The binder covered a surface of a HotDog ACOT-type domain-containing protein from Lactobacillaceae, made up of one face of a helix, the strands beside it and the surrounding loops. All structures and effects described here came from computation and interface scoring, not from experiment.

Target sequence: MAFYQEKTGEFYVEANQLNHLNILHGGELFKHCDAAIGLLASRYAGSRVLTVAVKAFNFRKIALVGELICFNVTLLSTSKKTMTFYAEITARTFEGDSRVIGEAVFVFVAVNHDLETIKIKPFKPTDDGQIDYIHKIQNHFHLN

Starting binder: DERRARIVMLAEAALYRLEKALRLAELFNLDDDDDGSIDFAGDGDFGSFYDRISELIEKINEALEAGDEDKAAEYAEQLEDASQDLLFYLVH

Predicted structure:
Amino acid sequence: MAFYQEKTGEFYVEANQLNHLNILHGGELFKHCDAAIGLLASRYAGSRVLTVAVKAFNFRKIALVGELICFNVTLLSTSKKTMTFYAEITARTFEGDSRVIGEAVFVFVAVNHDLETIKIKPFKPTDDGQIDYIHKIQNHFHLN
Amino acid sequence: DERRARIVMLAEAALYRLEKALRLAELFNLDDDDDGSIDFAGDGDFGSFYDRISELIEKINEALEAGDEDKAAEYAEQLEDASQDLLFYLVH
């Protein structure tokens, strides 16, 4: 498929993931976000991947214990050796109400078993609606 | 309030990503013999970058402990700016 997007890496906020303010620990959210994006990155590359940059990782709202955190991950672009992804981060109540709580932009590279970087197949989206969505995100985060 | 919470979460995430960057630096700084190696891409060396990010995290936490949320937000903006760049550069 020419448009790479996936809801992935969801988790429930548990009491052992809270910081001293009794809110979701920022390191826990980052770890889950990184892993969620990494799943799509590794599938796109067909290889092991490593995070090499975080261009954005912002929080608009907090999440409560028992809420479901979801990542909607979109491949934005590739270079010869890198992949740039956007993640929309949402929280959902047990009643089904969802809200955006943050956003992230991560850059990954693909590596072989010896941790040498390898080439990434070019990403070429063909649907105008999907291209417009990607361009809106790239413009917002100044990624080109 | 939510602003304080967001600043705390930002500092916590920055520490985690710094620890991850340190592990990558250890994996790739030991020997640059191989083509396709990854190296630090920021200004100066990785040690200076690490010290800057660590200092900003410390200043955020100090400002929050002092109840100075405006100062914490100022340092948080600096932290975001300092940590947005590509941490590692593809060598070769």

The binder's first helix lay across the target's G26, F30 and F59, while its C-terminal tail formed backbone hydrogen bonds with the target's V52. Each design was made from, and compared with, the best one so far, called the template.

The first replacement was R17M, in the binder's first helix, where arginine had rested against the target's F30 and V54. The modelled interface improved, and this design became the template. Methionine kept the contact with F30, and probably suited that hydrophobic patch because it offered a flexible chain without a charge.

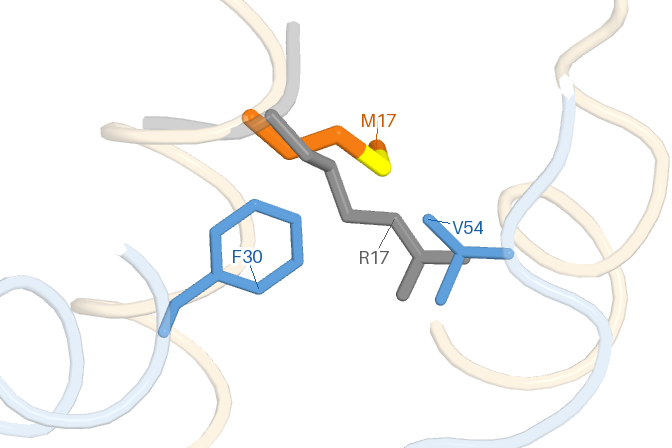
R17M is shown beside the target's F30 and V54, with the old side chain gray, the new one orange and target residues blue. Throughout, dashed lines are the polar contacts of just the one model drawn; some don't hold up in repeat predictions, and the text doesn't count them.

Q84N shortened a glutamine in the binder's third helix that had only grazed the target's V54 and K55. Predicted binding was weaker. Asparagine brushed the same residues and A56, and although the binder's L86 gained a backbone hydrogen bond to the target's V54, its A13 and L90 lost contact with the target's F30 and T117. A shorter polar group apparently had little to offer this strand.

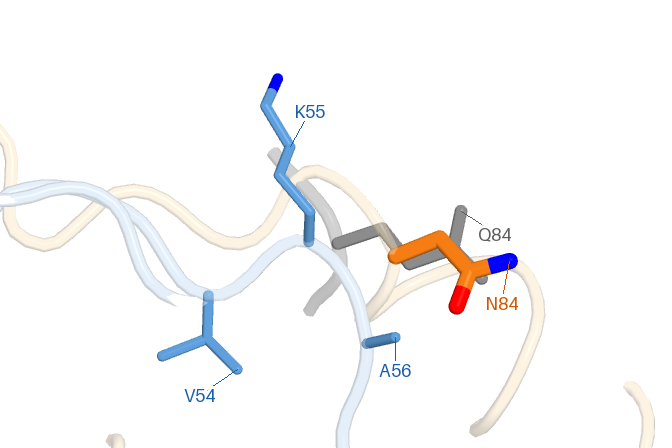
Q84N is shown with the target's V54, K55 and A56.

R6E/E12K/F88H altered an arginine lying against the target's R60, a glutamate hydrogen-bonded to its N19 and G26 backbone, and a tail residue paired with its V52. The design was far inferior by the score and could not be placed reliably. Lysine cannot accept hydrogen bonds as glutamate does, a plausible cause, though the replacements were not separated.

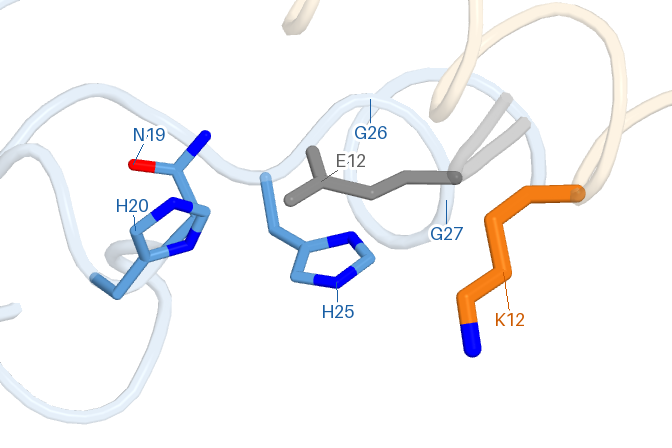
E12K is shown with the target's N19, H20, H25, G26 and G27.

E12I changed that glutamate alone, which besides its hydrogen bonds had fitted against the target's N19, H25 and G26. Predicted affinity fell steeply, and no dependable binding mode emerged. The carboxylate had probably anchored the binder at the start of the target's helix, where backbone NH groups need an acceptor that isoleucine cannot supply.

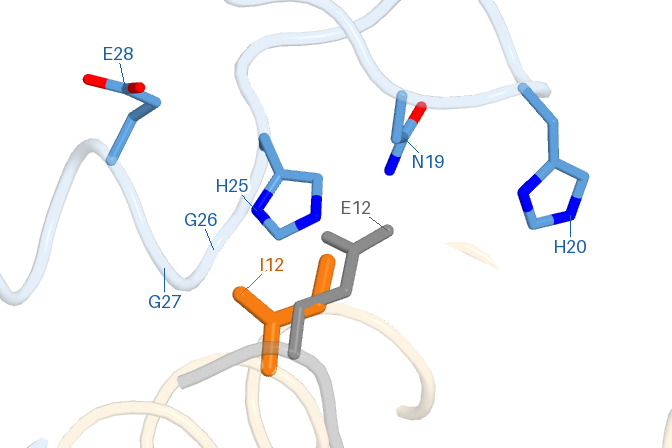
E12I, laid onto the earlier design's pose, is shown near the target's N19, H25, G26 and E28.

M9E/K20T/F28V involved three residues of the binder's first helix. M9 had touched the target's I23, G26 and F59, K20 had formed a salt bridge with its D34, and F28 had met its L115. The modelled interface deteriorated sharply, leaving the binder's position uncertain. Burying a charge at position 9 may have been costly, but the shorter side chains at 20 and 28 could also have contributed.

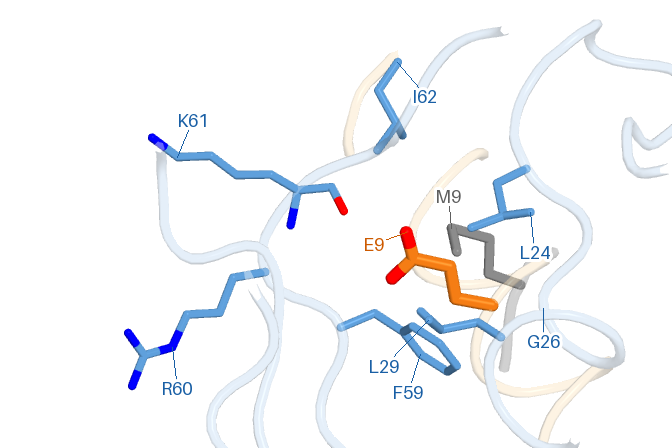
M9E, laid onto the earlier design's pose, is shown near the target's L24, G26 and F59.

In R6M/M9N, the binder gave up the arginine beside the target's R60 and the methionine against its I23, G26 and F59. Predicted binding was stronger, and both replacements entered the template. M6 spread across the target's F59, R60, K61 and I62, while N9 stayed against G26 and F59 and hydrogen-bonded to the backbone of the target's L24. The binder's E2 also gained a hydrogen bond to the target's I62 backbone. Removing a positive charge near R60 and K61 and satisfying a backbone group could each have helped.

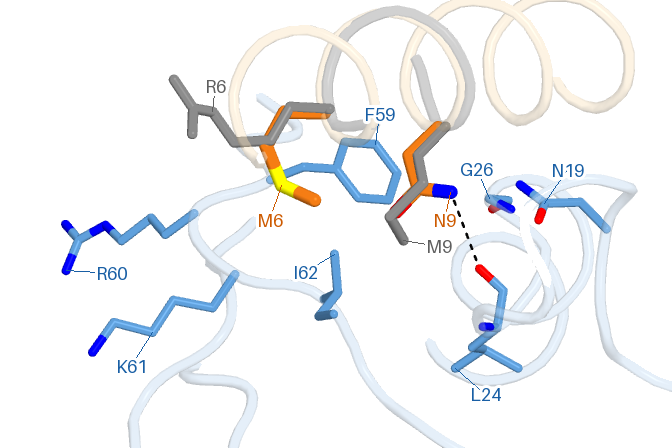
R6M and M9N are shown with the target's L24, G26, F59, R60, K61 and I62.

A5W/D31R enlarged a first-helix alanine that had skimmed the target's L21, I23 and I62, and reversed the charge of a binder loop residue with no lasting contact. This design scored far below the template and had no trustworthy pose. Tryptophan may have been too large for the space, although it was not tested alone.

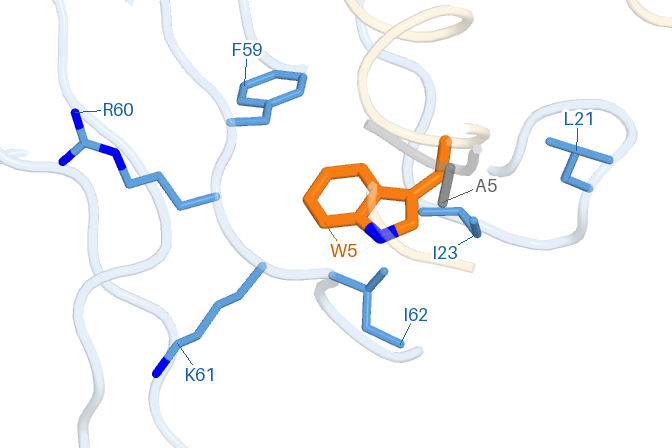
A5W is shown with the target's L21, I23, F59 and I62.

K20M removed the binder's lysine that lay against the target's D34 and formed a salt bridge with it. Predicted affinity was essentially unchanged, and the template kept lysine. Methionine touched the target's F30 and T51 instead, so nonpolar contact seemed to make up for the lost ion pair.

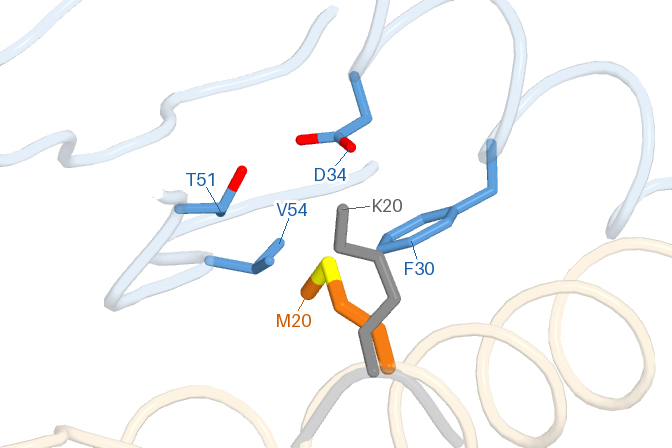
K20M is shown with the target's F30, D34, T51 and V54.

D35R/F46L/Q84N combined replacements at two binder positions lacking consistent contacts with another at the glutamine near the target's V54 and K55. The modelled interface deteriorated. R35 and L46 found no stable partners, and N84 made only glancing contacts from the target's V54 to F57. The binder's F88 gained contact with the target's T51, while its I38 lost T117. The decline agreed with that for Q84N alone, without clearing the other replacements.

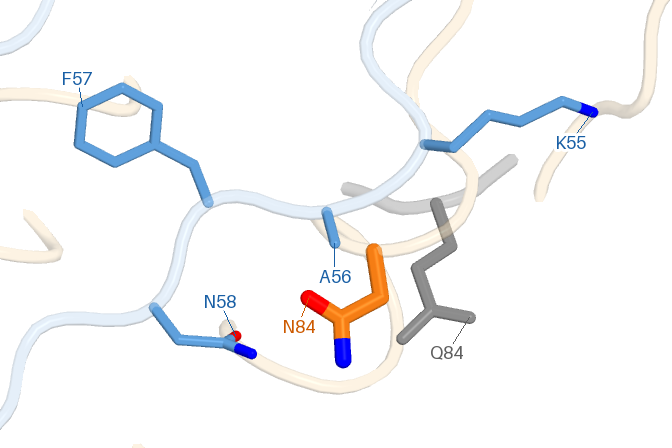
Q84N is shown near the target's K55, A56, F57 and N58, with the old binder laid onto the new pose.

V8S/N9Y/Q84D replaced the valine against the target's L21, the asparagine bonded to its L24 backbone, and the loosely engaged glutamine. Predicted binding was much weaker, with no reliable placement. Tyrosine might have crowded the space between the target's G26 and F59 and broken that bond, but the loss could not be assigned to it alone.

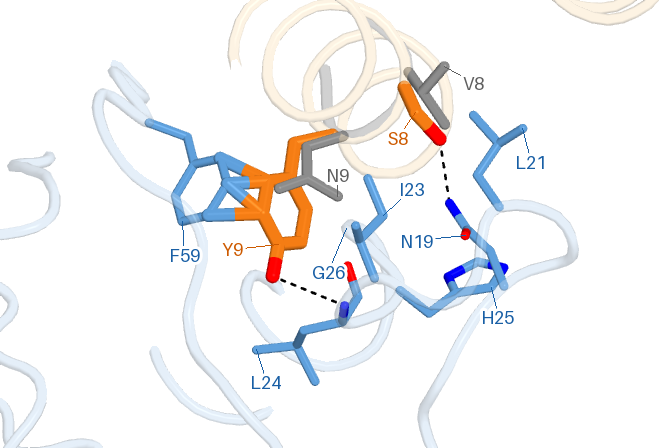
V8S and N9Y are shown with the target's L21, L24, G26 and F59.

E12Q/F40Q/S83V changed the glutamate bonded to the target's N19 and G26, a binder loop residue without persistent contacts, and a serine just within reach of the target's V54. Predicted affinity dropped heavily, and the complex was no longer modelled with confidence. Glutamine has glutamate's shape without its charge, which hinted that the charge mattered, though the other replacements clouded that reading.

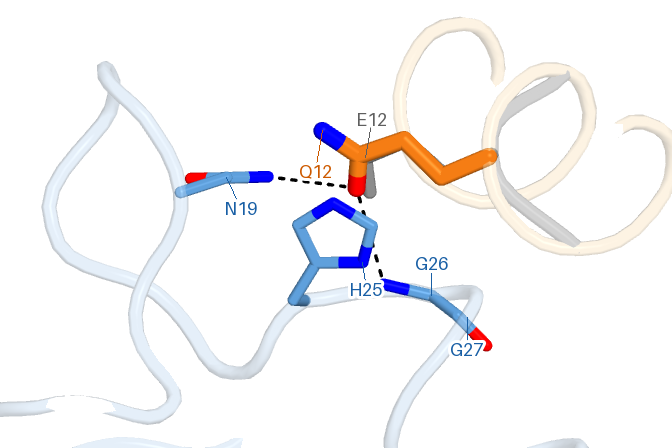
E12Q is shown with the target's N19, H25, G26 and G27.

In V8T/E19G/Q84F, the binder's valine had touched the target's L21, its glutamate had had no regular partner, and its glutamine had lain at the fringe of the target's V54 and K55. The design was superior by the score and became the template. T8 still met L21 and G19 stayed out of the interface, whereas F84 settled against the target's V54, A56 and F57 and formed a backbone hydrogen bond with K55. An aromatic ring covering this nonpolar stretch was the likeliest source of the gain, although Q84F was not isolated.

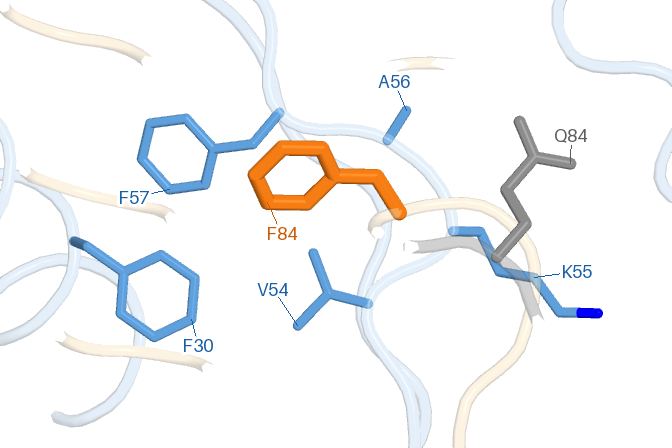
Q84F is shown with the target's F30, V54, K55, A56 and F57.

A5W/F84N/F88L changed the alanine near the target's L21, I23 and I62, the phenylalanine over its V54, A56 and F57, and the tail phenylalanine against its V52. The modelled interface deteriorated greatly, and the binder's position was unresolved. Crowding at position 5 and the loss of either aromatic ring were all possible causes.

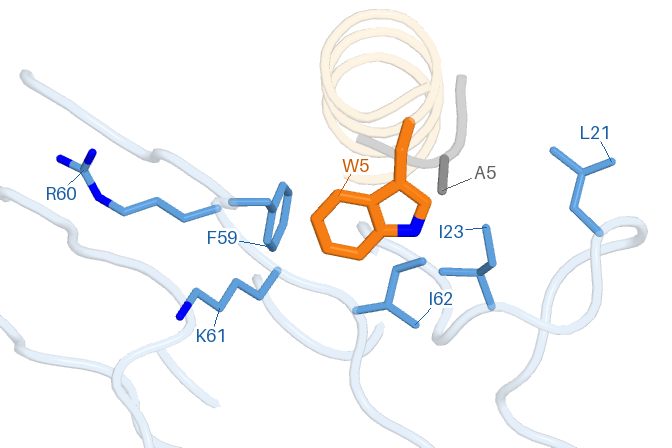
A5W is shown among the target's L21, I23, F59, R60, K61 and I62.

L24R/E69Y replaced a first-helix leucine resting on the target's V52 and a third-helix glutamate with no sustained contact. Predicted binding was far weaker. R24 lay against the target's L50 and T51 and hydrogen-bonded to the T51 backbone, while Y69 remained outside the interface. The binder's F84 lost its backbone bond to the target's K55, suggesting that the new polar contact came at the expense of the fit along the strand.

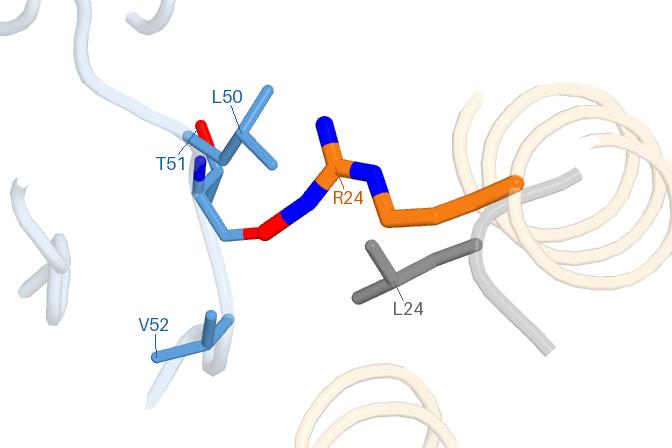
L24R is shown with the target's L50, T51 and V52.

L24R was then made by itself, again removing the leucine that touched the target's V52. Predicted affinity fell, though less than with E69Y present. Arginine reached the target's L50 instead, and the binder's M17, L27 and I38 lost contact with the target's V54, L115 and V52, respectively. A long, charged side chain probably disturbed this hydrophobic cluster.

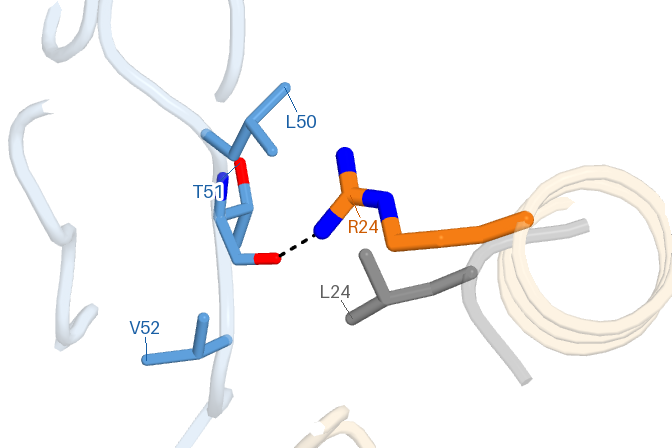
L24R, made alone, is shown beside the target's L50, T51 and V52.

A5W/E65A/F84N revisited the alanine near the target's I23 and the phenylalanine covering its V54, A56 and F57, and trimmed a second-helix glutamate with no lasting contact. The design was greatly inferior by the score, with no credible pose. Every design containing W5 had ended this way, which pointed to crowding, though losing F84 could also have mattered.

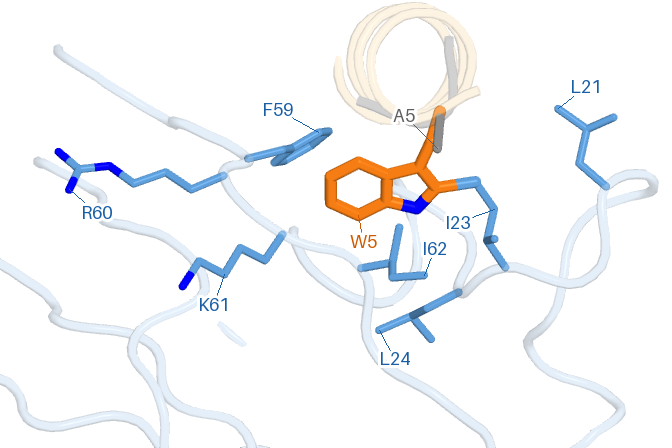
A5W is shown with the target's L21, I23, L24, F59 and I62.

L24R/D31R put arginines in place of the leucine on the target's V52 and a binder loop aspartate that had no fixed partner. Predicted binding weakened. R24 touched the target's L50 and bonded to its T51 backbone, and R31 bonded to the backbone of the target's D114. However, the binder's F84 lost its contact with the target's F57 and its bond to K55, and F88 no longer rested against the target's V52. The added hydrogen bonds apparently did not make up for the looser fit along the strand.

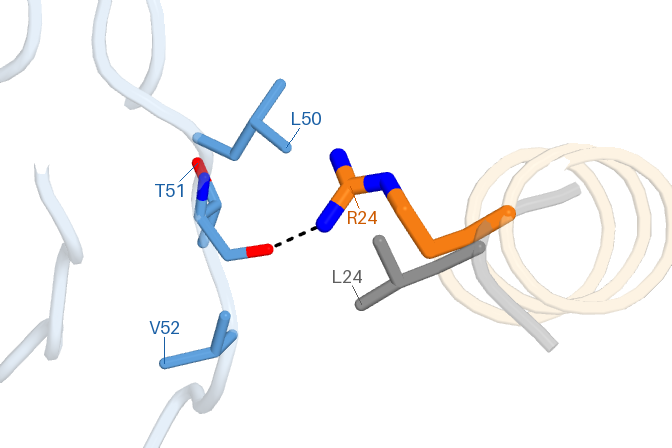
L24R, from the design that also carried D31R, is shown with the target's L50, T51 and V52.

The best design overall carried R6M/V8T/M9N/R17M/E19G/Q84F. It was far superior to the starting binder by the score, and its interface was modelled with confidence.

Final binder: DERRAMITNLAEAALYMLGKALRLAELFNLDDDDDGSIDFAGDGDFGSFYDRISELIEKINEALEAGDEDKAAEYAEQLEDASFDLLFYLVH

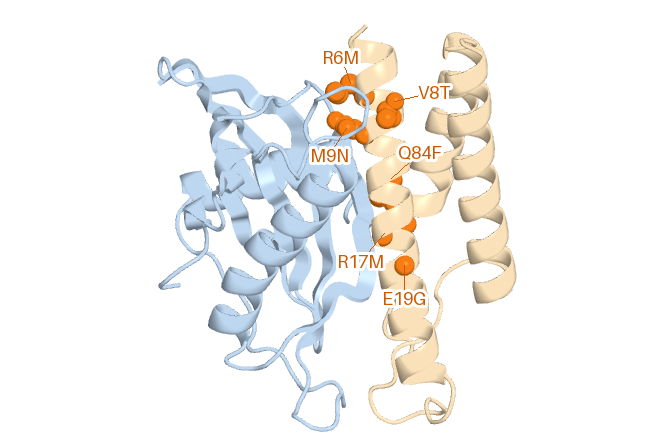
The whole final complex is shown with the target pale blue, the binder pale orange and the side chains that differ from the start as orange spheres.

The predictions favored a binder with a few precise polar contacts set among hydrophobic ones. Glutamate at binder position 12, bonded to the target's N19 and G26 backbone, was the clearest requirement, since every design that replaced it lost a reliable pose. Asparagine at 9, bonded to the target's L24 backbone, was favored together with methionine at 6 along the target's F59 to I62. The target's F30 and strand from V52 to F57 were best served by methionine at binder position 17, leucine at 24 and phenylalanine at 84, with F88 pairing its backbone with V52. Position 20 accepted either lysine or methionine.

The predictions argued against arginine at binder position 24 and asparagine at 84 and, less certainly because they never appeared alone, against tryptophan at 5 and glutamate or tyrosine at 9. Extra hydrogen bonds were not favored when they came with a loss of the close fit along the target's strand.